Mutating a nanobody against a DUF1659 domain protein

The site on this DUF1659 domain-containing protein from Bacillales poses a problem of mixed chemistry. Its strands set greasy methionine, leucine and valine side chains among polar asparagine, glutamine and glutamate, with a helix alongside. A binder has to cover the hydrocarbon without leaving buried polar groups short of hydrogen bonds.

Target sequence: MAQAVLTGSKLRLVFQVGMDEEGKPILKSKTFNNIKMESTTDQLFQAATAISSLTNGMLNNLERNDSSEILAE

Starting nanobody (VHH): QVQLVEYGGGSVQAGGYLRLSCVASGSISSFAAVGWYRQAPGKERELVASINRYYQIKYADSVKGRFTISRDNAKNTVYLQMNSLKPEDTAVYYCAAFASPYDNKSYWGQGTQVTVSS

A model of the two together, with the target as the first chain:
């Protein structure tokens, strides 16, 4: 049976930093590569909250992107 | 297709208070952020208060300490408690909801007039 092995994790924050003339949100993202793969969602959320408190933008989305290698059994 | 309806606008004297409500036709818990904006005649629409789905809050500097935003996901409602009102708070107040970053949609209410007389 094939197995997946986690090889990398990224944390992506998306902020609303303004609004255009049509009332649509202006978004900017920041990605942190090389996040420790054993990090918990609580740890990632706490980190994102701290970063959000240092900026004027409103955090709209927080994502964890994981990469895995698929190995034979 | 989410509809937003504002309630609670009106006229008050300076130093007074009002509480605005914004009732959504659907769940607000899935939106990236919901909040209140205002526009006075001849001026650009400005942020008053916003609360995201993580309950983090931002206020305009001009209203900090006087206004409080809150949300009740069970009632699909966002509130703005406005205390110590000033004539410069006179504006049309709009409720807004912003979808996820994968969906560049915004939803706006029709607005409710707030008038603060000296």
């Amino acid at each position: 049976m094939a197995q997946a092995v986690l090889t990398g994790s990224k944390l992506r924050l998306v902020f609303q930093v303004g609004m255009d003339e049509e009332g649509k949100p202006i978004l900017k993202s920041k990605t942190f590569n090389n996040i420790k793969m054993e990090s918990t969602t609580d740890q990632l959320f706490q980190a994102a909250t701290a970063i959000s408190s240092l900026t004027n933008g409103m955090l709209n989305n927080l994502e964890r992107n994981d990469s895995s290698e698929i190995l034979a059994e | 297709q989410v509809q937003l309806v504002e309630y609670g606008g009106g006229s008050v004297q300076a130093g007074g208070y009002l509480r605005l409500s914004c009732v959504a036709s659907g769940s607000i818990s899935s939106f990236a952020a919901v909040g209140w904006y205002r526009q006075a005649p001849g001026k650009e629409r400005e942020l008053v208060a916003s609360i995201n789905r993580y309950y983090q809050i931002k206020y305009a500097d001009s209203v900090k300490g006087r206004f409080t935003i809150s949300r009740d996901n069970a009632k699909n409602t966002v509130y703005l408690q406005m205390n110590s009102l000033k004539p410069e708070d006179t504006a049309v107040y709009y409720c807004a909801a912003f979808a996820s970053p994968y969906d560049n949609k915004s939803y706006w209410g029709q607005g409710t007039q707030v008038t603060v007389s000296s």

Residues are numbered sequentially along each chain, not by an antibody scheme. Every structure and binding effect described here is a computed prediction rather than a measurement. Each candidate is made from, and compared with, the best design so far, called the parent. Mutations always belong to the binder.

The first candidate, K58N/Y102E, ranks far worse, and the parent stays. In the parent, binder K58 lies against target M58 and hydrogen-bonds to the backbone of target T55, while binder Y102 bonds to target E63. The candidate cannot be placed reliably, so its contacts are unknown. A glutamate facing E63 might be repelled, but the shortened side chain at 58 could also matter.

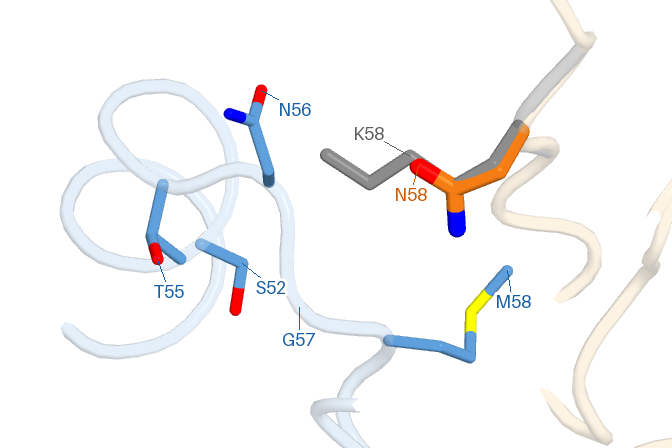
K58N laid onto the parent's pose near target T55, N56 and M58, with the old side chain gray, the new one orange and target residues blue. Dashes in these pictures mark polar contacts in a single prediction; the text goes by what most predictions agree on, which may be fewer bonds.

With Y54F/F98V, predicted binding is essentially unchanged, and neither mutation is kept. In CDR2, phenylalanine still covers target F45 and L59 but lacks the hydroxyl for tyrosine's bond to the target L62 backbone. In CDR3, valine keeps target P25 and gives up Q16 and M19. Hydrogen bonds also shift elsewhere, including a new one from binder R45 to the target D20 backbone, which may offset the losses.

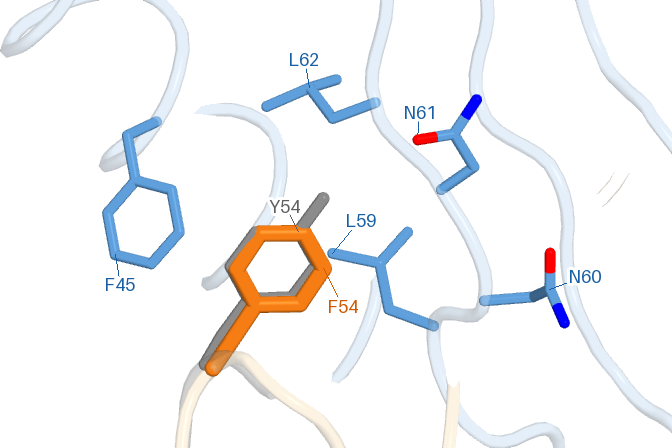
Y54F beside target F45, L59 and L62.

A33I/S50M ranks better and becomes the parent. The small original side chains hardly reach the target. Now I33 in CDR1 rests against target Q16, M58 and N60, and M50 in CDR2 also meets M58. The backbone of binder A99 gains a hydrogen bond to target N60. Filling the space around a greasy methionine with hydrocarbon is a plausible explanation, though the mutations share the credit.

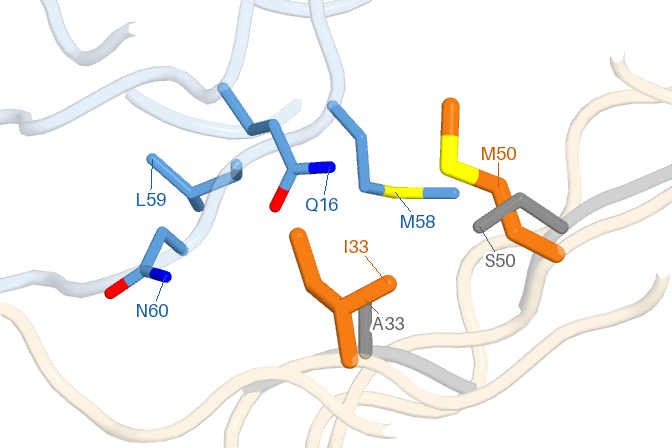
A33I and S50M with target Q16, M58 and N60.

P101Y/S106A leaves the ranking about level and is set aside. Binder P101 contacts target V14 and N61. Tyrosine keeps both, hydrogen-bonds to target R12 and E63, and bonds to N60 through its backbone. Meanwhile, alanine loses S106's bond to the target G23 backbone, and binder Y102 no longer leans on E63. The gains and losses may simply cancel.

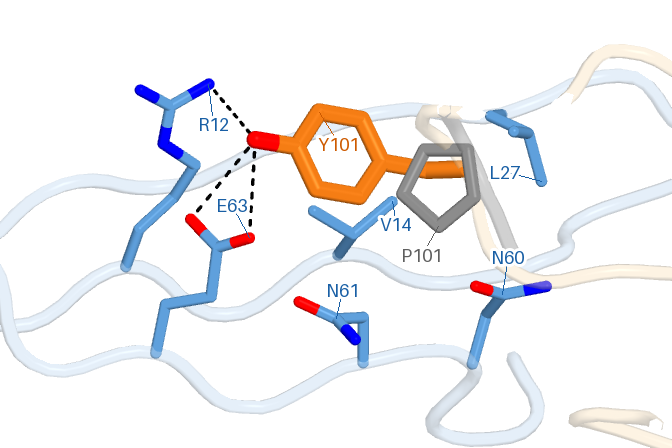
P101Y among target R12, V14, N60, N61 and E63.

Predicted binding improves with A99T/S100R, and both mutations are carried forward. T99 keeps the backbone bond to target N60, and R100, like the serine, makes only glancing contact. The differences appear nearby: binder P101 settles against target L27 and N60, and binder N104 reaches target K24, although binder Q56 loses its bond to target T49. This suggests that the pair helps by adjusting how CDR3 sits.

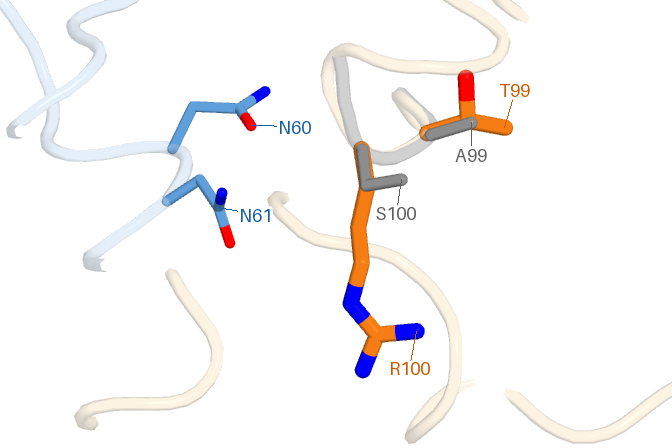
A99T and S100R near target N60 and N61.

Q56D/F98L sharply reduces predicted binding and is dropped. Leucine meets the same target residues as F98, namely Q16, M19 and P25. Binder Q56 skims target T49, S52, M58 and L59, whereas the shorter, charged aspartate skims only M58. Elsewhere, binder Y54 and Y102 lose their bonds to target L62 and E63, and P101 leaves L27. The disturbance seems to spread across both loops, and cannot be assigned to either mutation alone.

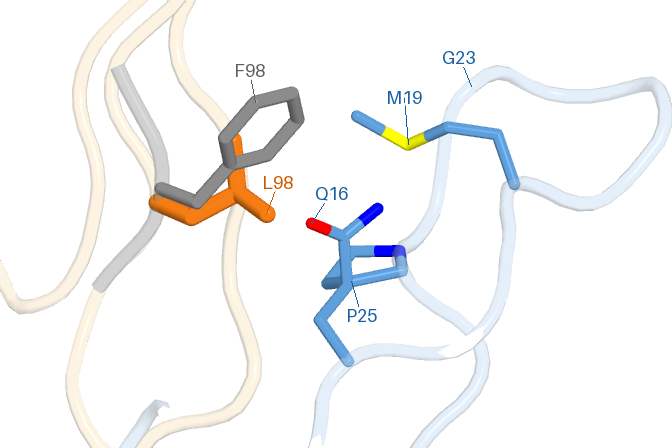
F98L with target Q16, M19 and P25.

R53Q/I57L makes no appreciable difference to the ranking, so the parent stands. Glutamine trades arginine's hydrogen bond to target N61 for one to the N60 backbone, and either side chain at 57 just brushes target M58. Binder Y102 also loses its bond to target E63. Position 53 appears to accept another polar partner for these asparagines.

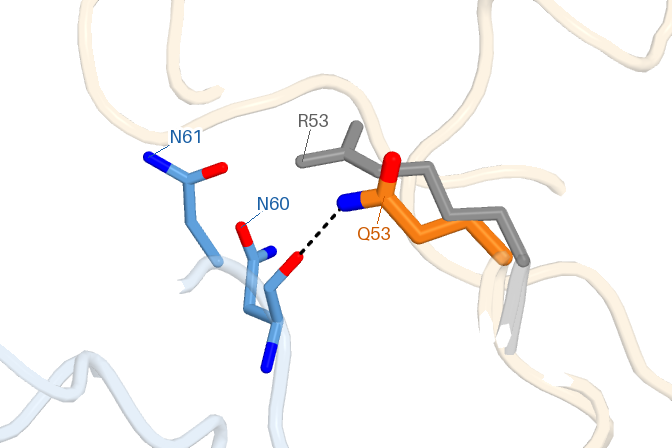
R53Q beside target N60 and N61.

I51G/Y102W ranks better and takes over as parent. Position 51 hardly contacts target M58 before or after. Tryptophan gives up tyrosine's bond to target E63 and only grazes N61 and E63, while binder N104 leaves target K24. The gain is at binder Y54, which now also nestles against target N61 and L62. Glycine may let CDR2 settle differently, but the mutated residues' own contacts do not explain the result.

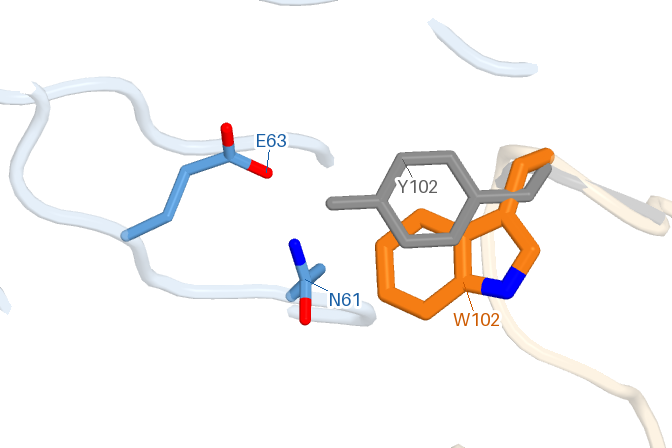
Y102W near target N61 and E63.

Y54L/R100H ranks worse and is not adopted. Leucine retains target F45, L59 and L62 but loses tyrosine's contact with N61 and its bond to the L62 backbone. Binder R53 also lets go of N61. Histidine at 100 stays as peripheral as arginine. Since phenylalanine at 54 was tolerated earlier, the missing ring may matter more than the missing hydroxyl, though R100H could contribute.

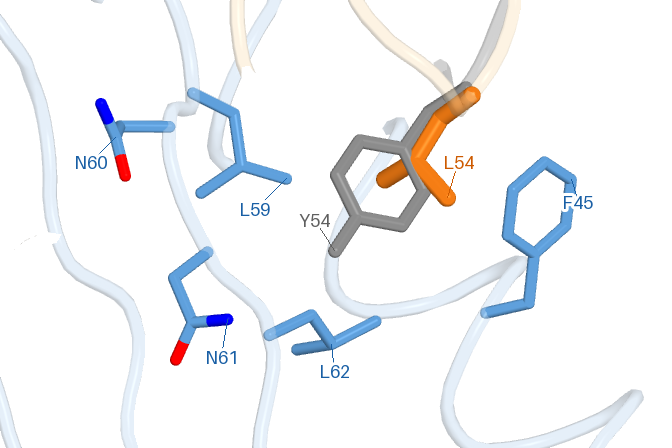
Y54L among target F45, L59, N61 and L62.

For K58Y/P101F, predicted binding holds steady, and the parent is retained. Tyrosine at 58 makes less contact with target M58 than lysine does. Phenylalanine at 101 keeps target V14 and N61, adds R12 and bonds to N60 through its backbone, while binder R53 loses its bond to N61. Once again an aromatic ring fits at 101 with no net benefit for the pair.

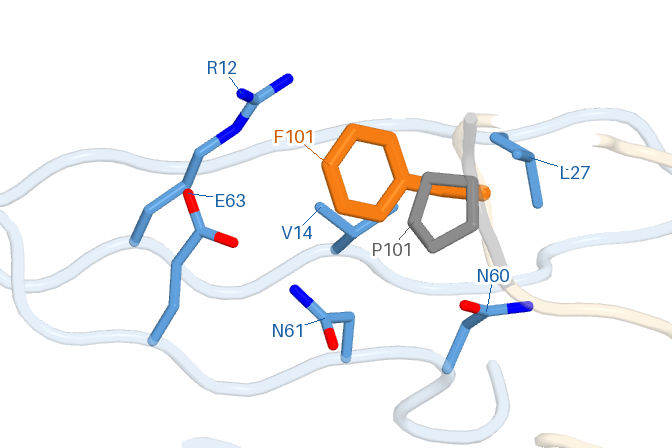
P101F with target R12, V14, N60 and N61.

Y54V/R100H ranks far worse and is discarded. Of tyrosine's partners, valine retains only target F45, losing L59, N61 and L62. H100 again stays at the margin, and binder R53 again loses N61. This candidate differs from Y54L/R100H only at 54, so the steeper fall traces to valine in place of leucine. The short, branched side chain probably cannot span the gap between the target's helix and strand.

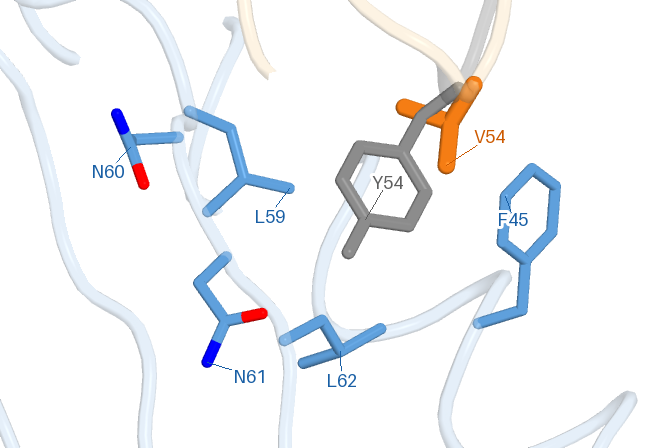
Y54V with target F45, L59, N61 and L62.

Predicted binding falls steeply with I33Y/Y54M, which is also left behind. No dependable model of the complex emerges. In the parent, I33 fits against target Q16, M58 and N60, where a tyrosine may be too bulky. Methionine at 54 replaces the rigid ring beside target F45 and L59 with a flexible chain. Either change could be responsible.

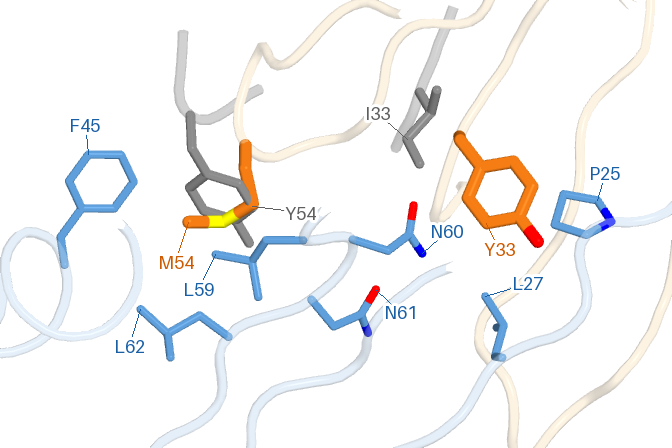
Y54M in the I33Y/Y54M candidate, with target F45, L59, N61 and L62.

Q56I/R100F ranks far below the parent, which stays. Phenylalanine at 100 gains contact with target V14 and L27, where arginine only brushed N60 and N61. Isoleucine at 56 loses glutamine's light contacts with target T49, S52 and L59, keeping only M58. These contacts do not explain so large a drop, but they show that new hydrophobic contact is no guarantee of a better rank.

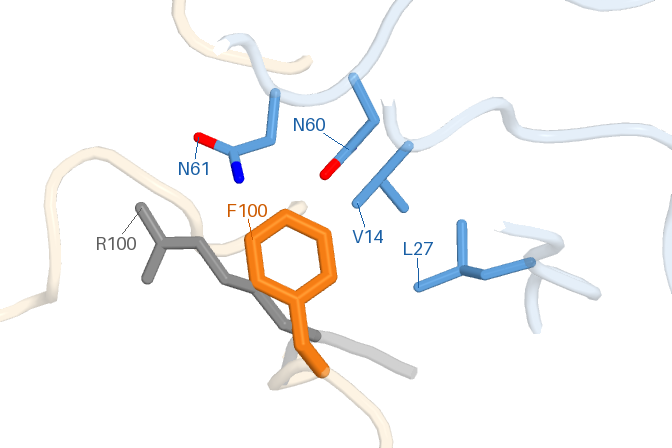
R100F with target V14, L27, N60 and N61, the parent laid onto the new pose.

With F98Q/P101L, predicted binding is greatly reduced, and the pair is rejected. Glutamine keeps target Q16 and P25 but loses M19. Leucine keeps target V14 and gains a backbone bond to N60, yet loses proline's snug contact with N60 and N61. New contacts from binder K58 and W108 do not compensate. A polar amide on a largely greasy patch may be costly, as may the loss of proline's rigidity combined with a looser fit.

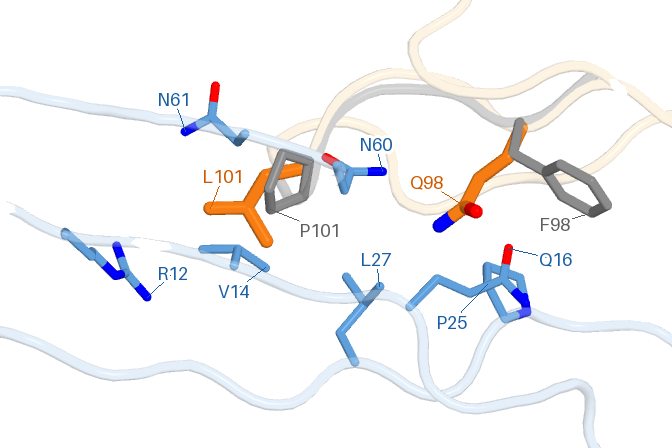
P101L and F98Q with target V14, Q16, P25, N60 and N61.

I57V/F98L ranks worse and is not carried forward. Position 57 remains at the fringe of target M58, and leucine again meets target Q16, M19 and P25. Binder R53 and W108 gain bonds to the target backbone, while N104 loses target L27. The contacts offer no clear cause. Both candidates carrying F98L decline, hinting that leucine fits this patch less well, although valine's earlier neutral result shows that a ring is not always required.

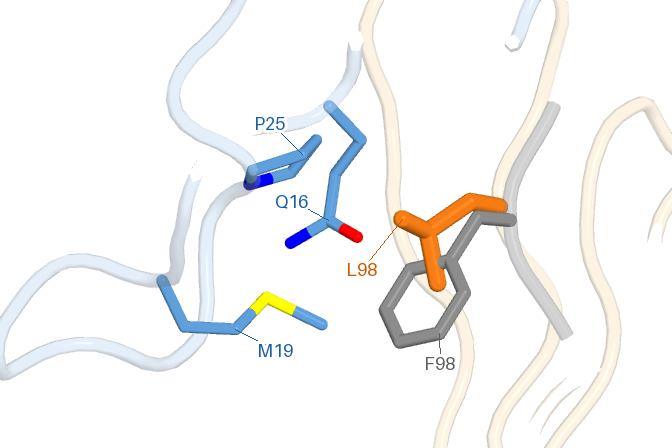
F98L beside target Q16, M19 and P25.

I33W/Y54I ranks far worse, leaving the parent in place. Its position on the target is too uncertain for contacts to be read. Tryptophan may overcrowd the space that I33 fills by target Q16, M58 and N60, while isoleucine removes the ring that reaches target F45, L59, N61 and L62. As with I33Y/Y54M, the two effects cannot be separated.

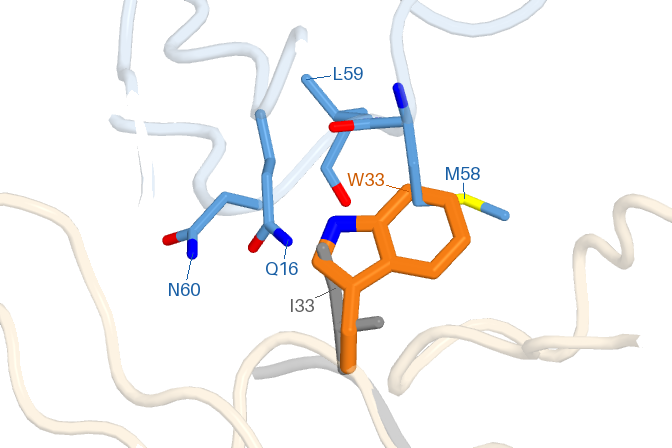
I33W laid onto the parent's pose near target Q16, M58 and N60.

The best design overall carries A33I/S50M, A99T/S100R and I51G/Y102W. It ranks far better than the start, and its predicted interface is moderately confident.

Final sequence: QVQLVEYGGGSVQAGGYLRLSCVASGSISSFAIVGWYRQAPGKERELVAMGNRYYQIKYADSVKGRFTISRDNAKNTVYLQMNSLKPEDTAVYYCAAFTRPWDNKSYWGQGTQVTVSS

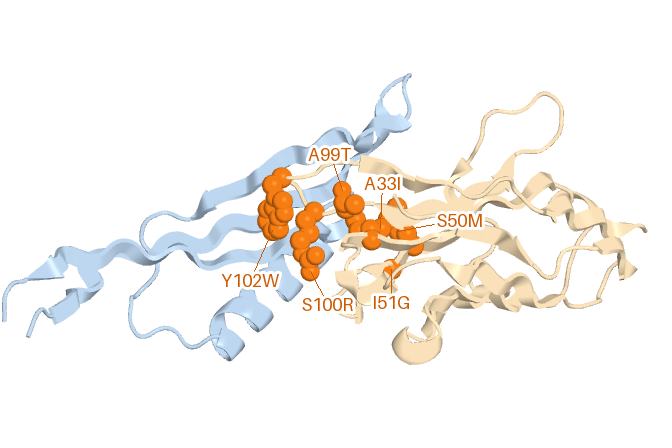
The final complex, with the target pale blue, the binder pale orange and side chains that differ from the start as orange spheres.

The predictions favor a binder that covers the target strand from M58 to L62 with hydrophobic side chains while meeting its polar groups. Medium-sized nonpolar residues, I33 and M50, suit target M58. An aromatic ring at binder 54 suits target F45 and L59. Binder N52, R53 and the T99 backbone supply hydrogen bonds to the target L59 backbone, N61 and N60, respectively. On the neighboring patches, binder F98 covers target Q16, M19 and P25, helped at M19 by framework Y37 and W108, and proline or an aromatic ring at 101 covers target V14. G51, R100 and W102 arrive in favorable pairs despite little direct contact, so their value may lie in loop shape.

The predictions disfavor candidates with a nonaromatic residue at 54, a large ring at 33, leucine or glutamine at 98, aspartate or isoleucine at 56, or glutamate facing target E63. Each of these was tried alongside another mutation, so they are cautions rather than firm rules.